The target was a phosphopantetheine-binding protein from Streptomyces, shown here as a sequence that may be one domain of a longer chain. Proteins of this family carry chemical intermediates on a flexible phosphopantetheine arm. The binder was a 94-residue minibinder. Every structure and every outcome described here was computed, and nothing was measured at the bench.

Target sequence: MDDRSLFTDAPAVPALDETEAAVVRLWEEALQVRPLGRDDNFFEMGGTSMLAVRICGGVERLLGFRPTADQVFDTDTLAEFAALVRAAAPVAAPALVRAA

Starting binder sequence: DMRAFLRAIREYADENSDEESLYYLRKTLFGFDAVYLEDAQDEGDEELLEAMEKMDEYEERLNRAAAEGASSERLKELFRKFLDVEEEILDAVQ

Here is the predicted structure of the unmutated complex.
Amino acid sequence: MDDRSLFTDAPAVPALDETEAAVVRLWEEALQVRPLGRDDNFFEMGGTSMLAVRICGGVERLLGFRPTADQVFDTDTLAEFAALVRAAAPVAAPALVRAA
Amino acid sequence: DMRAFLRAIREYADENSDEESLYYLRKTLFGFDAVYLEDAQDEGDEELLEAMEKMDEYEERLNRAAAEGASSERLKELFRKFLDVEEEILDAVQ
Repeated sequence: MDDRSLFTDAPAVPALDETEAAVVRLWEEALQVRPLGRDDNFFEMGGTSMLAVRICGGVERLLGFRPTADQVFDTDTLAEFAALVRAAAPVAAPALVRAA
Repeated sequence: DMRAFLRAIREYADENSDEESLYYLRKTLFGFDAVYLEDAQDEGDEELLEAMEKMDEYEERLNRAAAEGASSERLKELFRKFLDVEEEILDAVQ
């Protein structure tokens, strides 16, 4: 597990909701970098093609739909990716995404 | 032709090896790599999965080198190795 300071001097900005918190956990596990925050960019924090695919699998496991890998690396921040995840979640999505 | 595309990427990287240019080139390959990885996982193709893990290792080295402020020459060297593995993957899928 690498420390965030390898990649940036900026502090981690905490997740604002449960969707962002779930995405933070998925990214931390995939990237093996901690702590991560809502303003972080996937590739700036050490992201790769395979890690993006792994994150998509993690989202599918938690929420029942699979985002594309493009959505992981084309969004500028974790929060923007989480917003795509939130918008795309099925109406019957697990309580994690819909619970405040 | 994917091999011709990789040759063009390699030629571009030889003259444009700054972090931003190499990031852009990796991003253009990303969609193809994601498809190959998903197919290899679905089929249980261990040889292809091994090649993709090797590619991922070089991509991780590139990311770390860039974060540590490595020279353009070092970044270019790592990117060339990354592209060598991309060609291995093409050999394995074709």

The target site combined a greasy surface (Leu6, Phe7, Phe43, Met50, Leu51, Val53, Ala69, Phe73) with a polar stretch (Gly46, Gly47, Thr48, Ser49) and several charges (Asp2, Arg54, Arg66, Asp70). The binder met it with helices 2 and 3. On helix 2, Tyr23 packed on target Phe43, Phe30 on Thr48 and Phe73, and Leu37 on Met50 and Val53. On helix 3, Asp56 hydrogen-bonded to Thr48, Asn63 bonded to the backbone of Gly46 and Gly47, and Arg64 formed a salt bridge with Asp2. Each variant below was compared with the parent, meaning the best design so far.

For the p.Glu60Gln variant, the interface with the target was predicted to bind far better, and it became the parent. Glu60, on helix 3, had only grazed target Thr48; Gln60 lightly touched Thr48 and Leu51. Elsewhere, binder Arg26 lost its bond to the Gly47 backbone. The contacts explained little of so large a gain, though removing a negative charge may have helped.

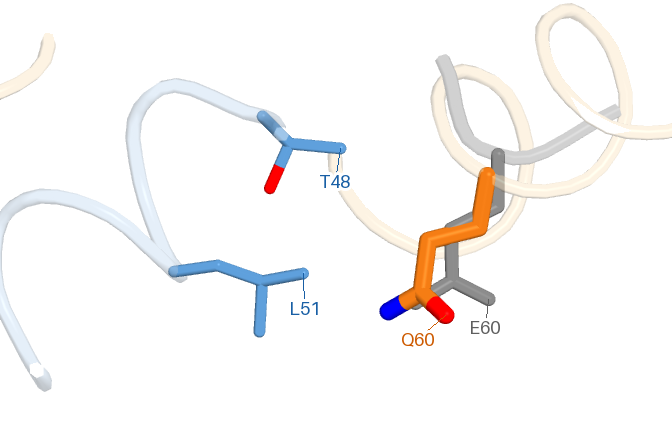
The p.Glu60Gln replacement near target Thr48 and Leu51, with the old side chain gray, the new one orange and the target's residues blue. The close-ups each come from a single predicted structure, whose polar contacts are dashed; the discussion ignores those that don't recur across predictions.

The predicted verdict on p.Tyr23Ile/p.Asn63Ser was essentially unchanged binding, so the parent stayed. Ile23, on helix 2, still packed on target Phe43. Ser63, on helix 3, gave up the bonds to the Gly46 and Gly47 backbone and kept only light contacts with Phe7, Phe43 and Gly46. Binder Arg26 regained its bond to the Gly47 backbone, which may have offset that loss.

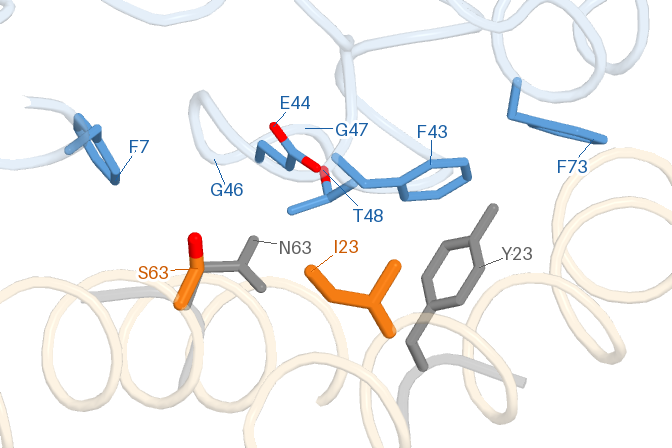
The p.Tyr23Ile/p.Asn63Ser replacements near target Phe43, Gly46 and Gly47.

Assessed next was p.Phe30Lys/p.Gln60Lys; the binder was predicted to underperform the parent by a wide margin, and the parent stayed. Phe30, on helix 2, had packed on target Ser49 and Phe73, while Gln60 had only light contacts. Neither lysine could be placed reliably in the model. A likely reason was that a charged side chain at position 30 suited the greasy face of Phe73 poorly, but the two replacements were not separated.

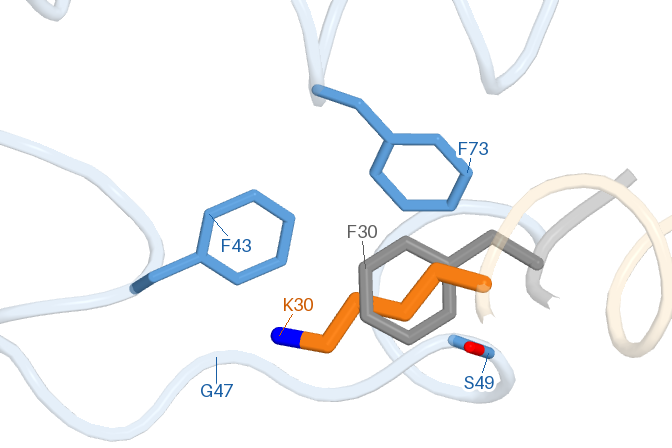
The p.Phe30Lys replacement near target Ser49 and Phe73.

Next came p.Ala34Met/p.Glu59Leu, binder against the target: a large predicted regression from the parent, which stayed. Met34, on helix 2, packed on target Ser49 and Ala69, where alanine had made only slight contact with Val53 and Ala69. Leu59, on helix 3, still packed on Thr48. Binder Phe30 and Asp56 also gained packing on Thr48, but Arg64 lost its salt bridge with Asp2, and binder Glu38 came close to Asp70. That pairing of like charges may have contributed.

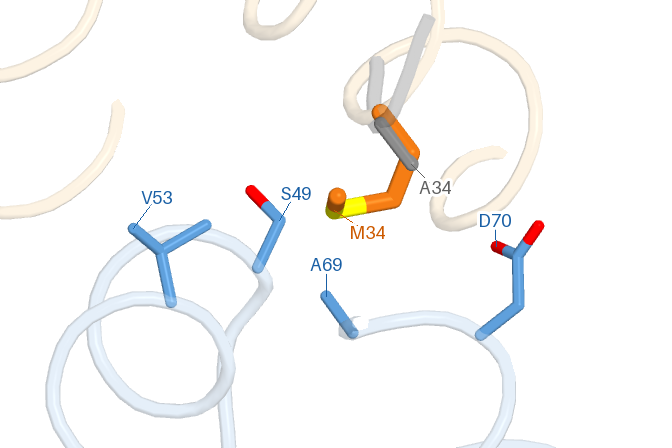
The p.Ala34Met replacement near target Ser49, Val53, Ala69 and Asp70.

The p.Arg26Asp/p.Asn63Gln variant was flagged as probably much looser than the parent, again by prediction, and the parent stayed. Arg26 had lightly touched target Gly47, and Asn63 had bonded to the backbone of Gly46 and Gly47. The model gave no dependable position for either new side chain. Aspartate reversed the charge at 26, and glutamine was longer than asparagine at 63; either change could have disturbed this edge.

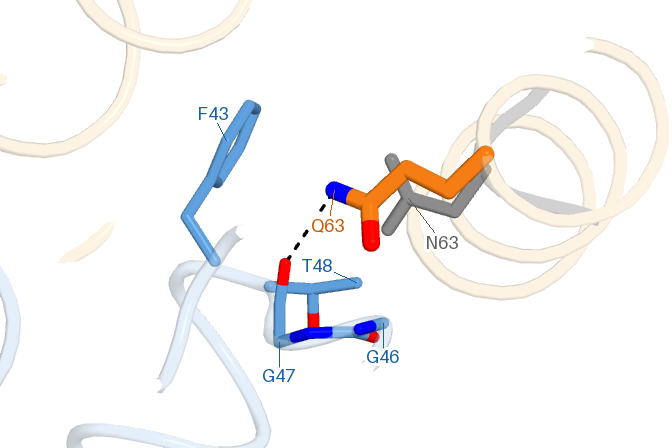
The p.Asn63Gln replacement near target Phe43, Gly46, Gly47 and Thr48.

For the p.Lys27Val/p.Leu37Tyr variant, the interface was predicted to bind about as well as the parent's, and the parent stayed. Lys27, on helix 2, had only grazed target Phe73, and Val27 made no lasting contact. Tyr37 packed on Met50 and Val53 just as Leu37 had. Nearby, binder Met52 gained packing on Met50 while Glu53 lost it. The aromatic ring probably preserved enough greasy surface at 37.

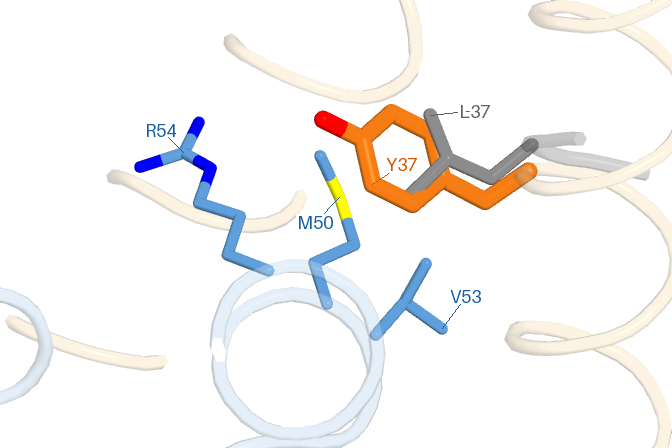
The p.Leu37Tyr replacement near target Met50, Val53 and Arg54.

The predicted verdict on p.Arg26Ile/p.Leu37Ser was reduced binding, and the parent stayed. Ile26 packed on target Phe43, but Ser37 made only faint contact with Met50 and Val53. Binder Lys27 gained a salt bridge with Asp76, and Ala34 gained packing on Ser49 and Ala69. Against that, Phe30 lost Ser49, Arg64 lost Asp2 and Ala67 lost Phe7. Serine was probably too small and polar for the greasy patch at 37, though Ile26 may have contributed.

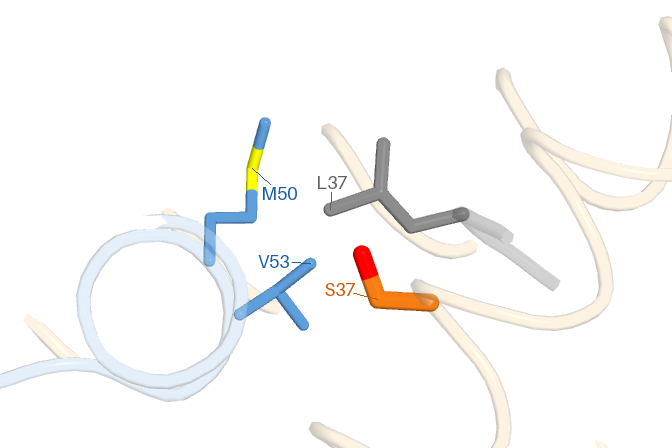
The p.Leu37Ser replacement near target Met50 and Val53.

Assessed alone, p.Met52Leu was predicted to perform much like the parent, which stayed. Position 52, on helix 3, faced target Met50: methionine had touched it lightly, and leucine packed on it more fully. Both side chains are greasy and similar in size, which may be why little changed.

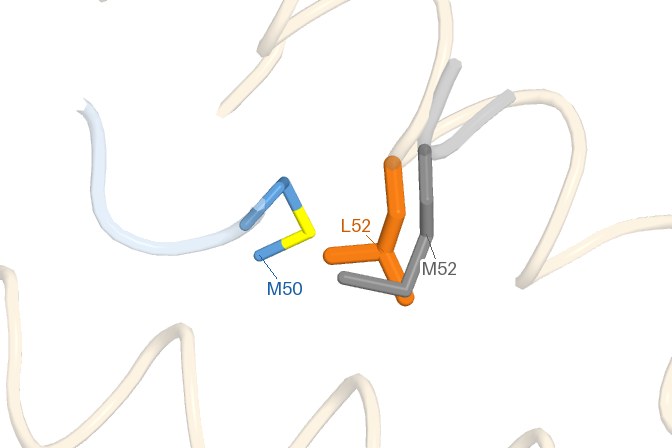
The p.Met52Leu replacement near target Met50.

Next was p.Leu37Ile/p.Asp56Asn, binder against the target: a predicted improvement on the parent, and the new parent. Ile37 kept the packing on target Met50 and Val53 and added Ser49. Asn56, on helix 3, kept both the hydrogen bond to Thr48 and the packing on Met50. Binder Phe30 exchanged its packing on Ser49 for a hydrogen bond from its backbone to that residue, and Arg64 lost its salt bridge with Asp2. The fuller packing at 37 may have helped, but the pair was not separated.

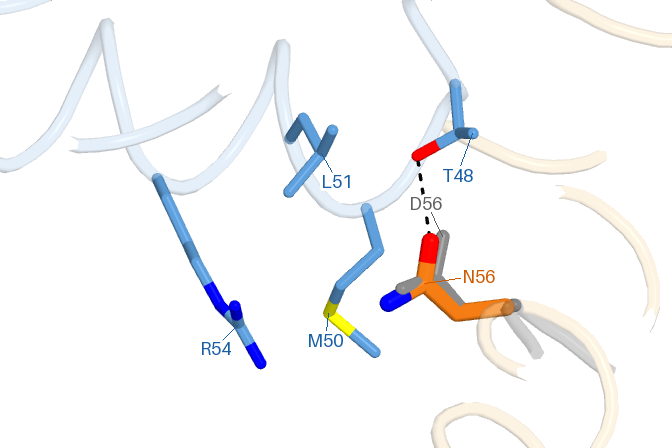
The p.Asp56Asn replacement near target Thr48, Met50, Leu51 and Arg54.

The p.Tyr23Phe/p.Arg26Phe variant was flagged as probably looser than the parent, on prediction alone, and the parent stayed. Phe23 still packed on target Phe43, and Phe26 now packed there too, where Arg26 had only brushed Gly47. Binder Glu59 gained packing and hydrogen bonds at Ser49, but the Phe30 backbone bond to Ser49 and the salt bridge between binder Glu53 and target Arg54 were lost. Added aromatic surface may not have repaid those polar losses.

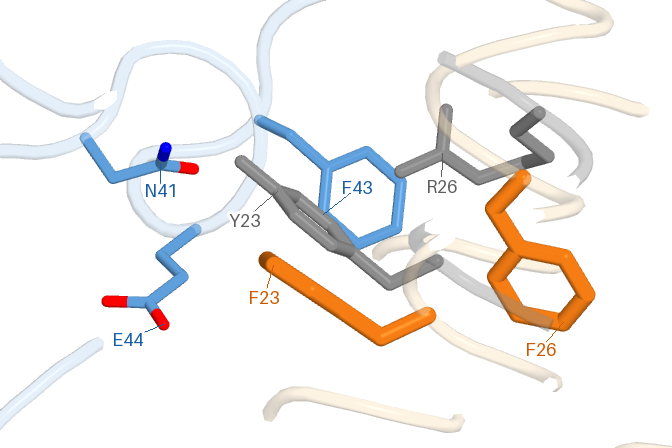
The p.Tyr23Phe/p.Arg26Phe replacements near target Asn41, Phe43 and Glu44.

For the p.Glu38Met/p.Arg64Lys variant, the interface was predicted to bind no differently to any clear degree, and the parent stayed. Met38, on helix 2, packed on target Val53 as Glu38 had. Lys64, on helix 3, formed a salt bridge with Asp2 and packed on Leu6, which Arg64 had only skimmed. Lysine kept the positive charge, which plausibly made it an acceptable substitute.

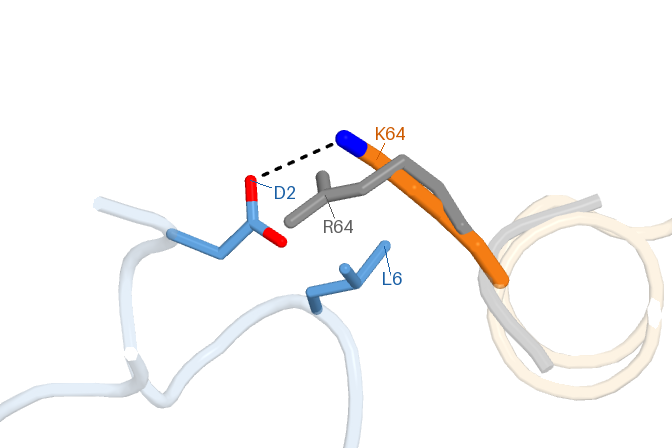
The p.Arg64Lys replacement near target Asp2 and Leu6.

The predicted verdict on p.Glu59Lys/p.Ala67Thr was greatly reduced binding, and the parent stayed. Lys59 kept its packing on target Thr48 and added a hydrogen bond to Ser49. Thr67, on helix 3, packed on Phe7 but lost Leu6. Binder Arg26 gained Phe43, and Phe30 and Asp33 gained bonds to Ser49, while Glu38 lost Val53 and Asn63 lost its packing on Gly46. The more polar threonine may have suited the greasy Leu6 and Phe7 less well, but this pair alone could not show it.

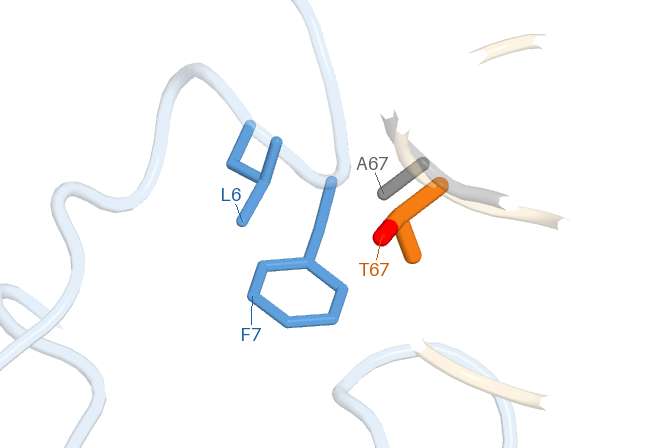
The p.Ala67Thr replacement near target Leu6 and Phe7.

Assessed by itself, p.Glu59Lys was predicted to underperform the parent, which stayed. Lys59 again packed on target Thr48 and bonded to Ser49. Binder Tyr23 gained a bond to Glu44, Arg26 packed on Phe43, and the Phe30 backbone bonded to the Ser49 backbone. These gains did not account for the loss; the reversed charge at 59 was the plainest suspect. The predicted drop was smaller than with p.Ala67Thr added, suggesting that threonine also did harm.

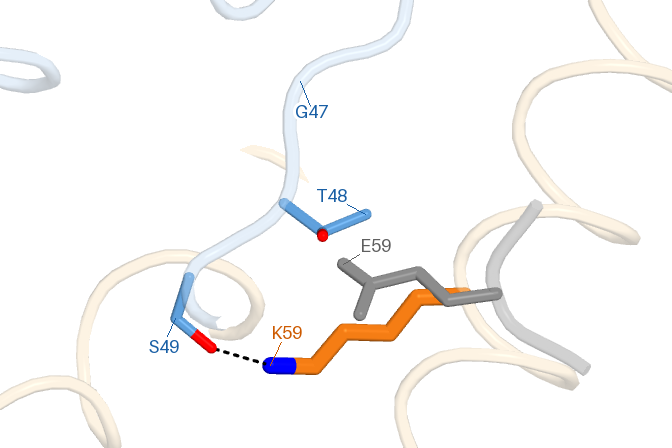
The p.Glu59Lys replacement near target Gly47, Thr48 and Ser49.

Next was p.Asp33Glu, binder against the target: no real change from the parent was predicted, and the parent stayed. Asp33, on helix 2, had barely reached target Ser49, whereas the longer Glu33 hydrogen-bonded to it. At the same time, the Phe30 backbone lost its own bond to Ser49, so one bond may simply have replaced another.

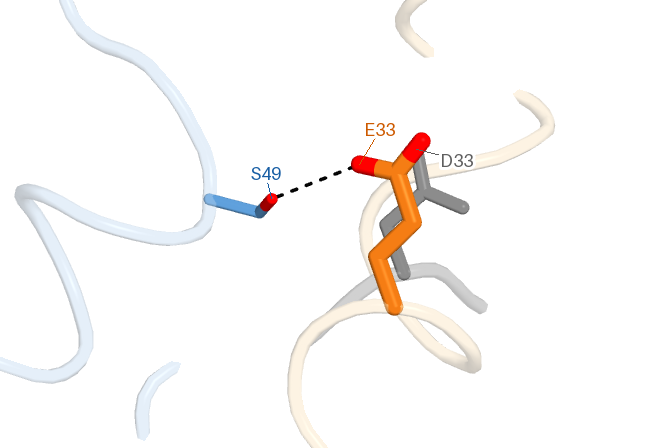
The p.Asp33Glu replacement near target Ser49.

The p.Ala4Val/p.Met52Leu variant was flagged as probably tighter than the parent, as a prediction, and it became the new parent. Position 4, on helix 1, made no lasting contact with the target before or after. Leu52 touched target Met50 as lightly as Met52 had. Binder Arg64 regained its salt bridge with Asp2, which may have helped. The direct contacts did not explain the gain, and p.Met52Leu alone had been about neutral in an earlier parent.

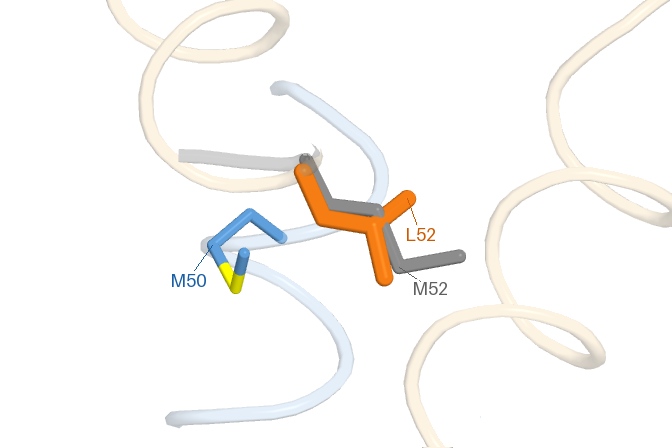
The p.Met52Leu replacement, made together with p.Ala4Val, near target Met50.

For the p.Asn56Glu/p.Arg64Phe variant, the interface was predicted to bind worse, and the parent stayed. Glu56 kept the Thr48 bond and Met50 packing, and added packing on Thr48 and a bond to the Met50 backbone. Phe64 packed on target Leu6 but gave up the salt bridge with Asp2. Binder Arg26 and Lys27 gained Phe43, and Lys27 bonded to the Phe73 backbone; the Phe30 bond to Ser49, Ala34 packing on Phe73 and Glu53 bridge to Arg54 disappeared. Losing the positive charge at 64 may have mattered.

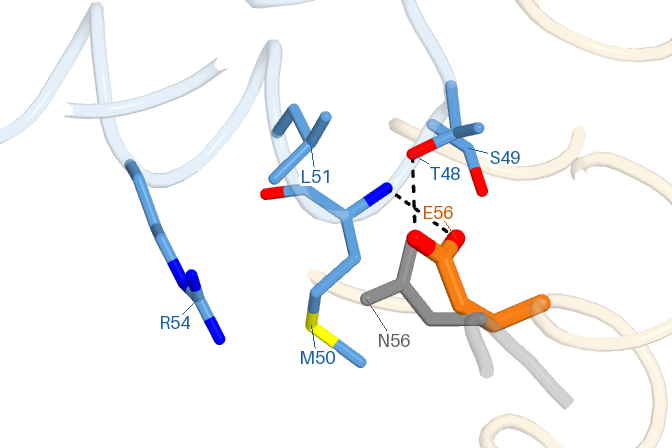
The p.Asn56Glu replacement near target Thr48, Ser49, Met50, Leu51 and Arg54.

The predicted verdict on p.Ala34Val/p.Glu68Ala was reduced binding, and the parent stayed. Ala34 had packed on target Phe73; Val34 packed on Ser49, Val53 and Ala69 instead. Glu68, on helix 3, had only skimmed Leu6, and Ala68 made no steady contact. The whole binder shifted: Tyr23 and Lys27 moved onto Phe73, Lys27 paired with Asp74, and the Tyr23 packing on Phe43, Phe30 bond to Ser49 and Asn63 bond to Gly46 were lost. The bulkier valine may have forced that shift.

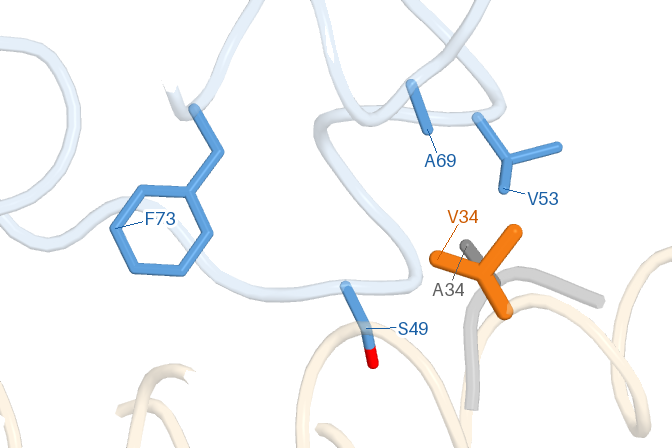
The p.Ala34Val replacement near target Ser49, Val53, Ala69 and Phe73.

The overall best was therefore the parent carrying p.Ala4Val/p.Leu37Ile/p.Met52Leu/p.Asp56Asn/p.Glu60Gln, predicted to bind far better than the starting design.

Final binder sequence: DMRVFLRAIREYADENSDEESLYYLRKTLFGFDAVYIEDAQDEGDEELLEALEKMNEYEQRLNRAAAEGASSERLKELFRKFLDVEEEILDAVQ

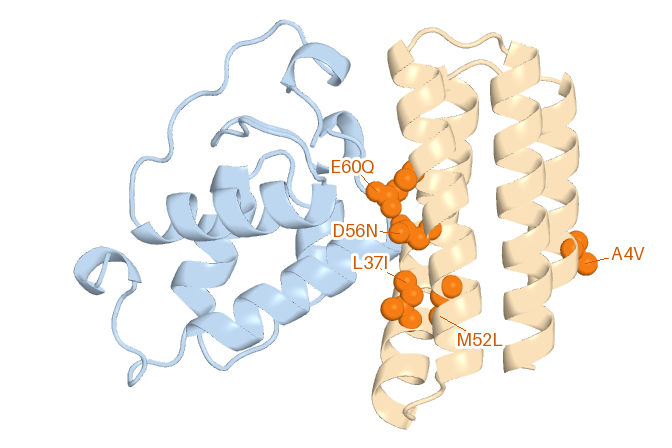
The whole final complex, with the target pale blue, the binder pale orange and the side chains that differ from the start shown as orange spheres.

For this target, the predictions favored a greasy side chain at binder position 37, against Met50 and Val53: isoleucine, leucine and tyrosine all appeared in designs that held up, while serine appeared in a weaker one. They favored keeping Phe30 near Phe73 and a small alanine at 34, since both larger residues tried there came with losses, though always beside a second replacement. At 23, a greasy or aromatic residue kept the packing on Phe43. A positive charge at 64 suited Asp2, and alanine at 67 suited Leu6 and Phe7. At 59, glutamate was favored over lysine, and probably over leucine. Asparagine at 56 kept the Thr48 bond, and asparagine at 63 reached the Gly46 backbone, although serine there was tolerated alongside isoleucine at 23. Glutamine at 60 was the clearest single gain, despite its slight contacts. The patterns to avoid were lysine at 30 or 60, extra bulk at 34, and aspartate or greasy residues at 26, with the caution that these came from paired replacements. New contacts alone were a poor guide: several variants gained them and were still predicted to bind worse.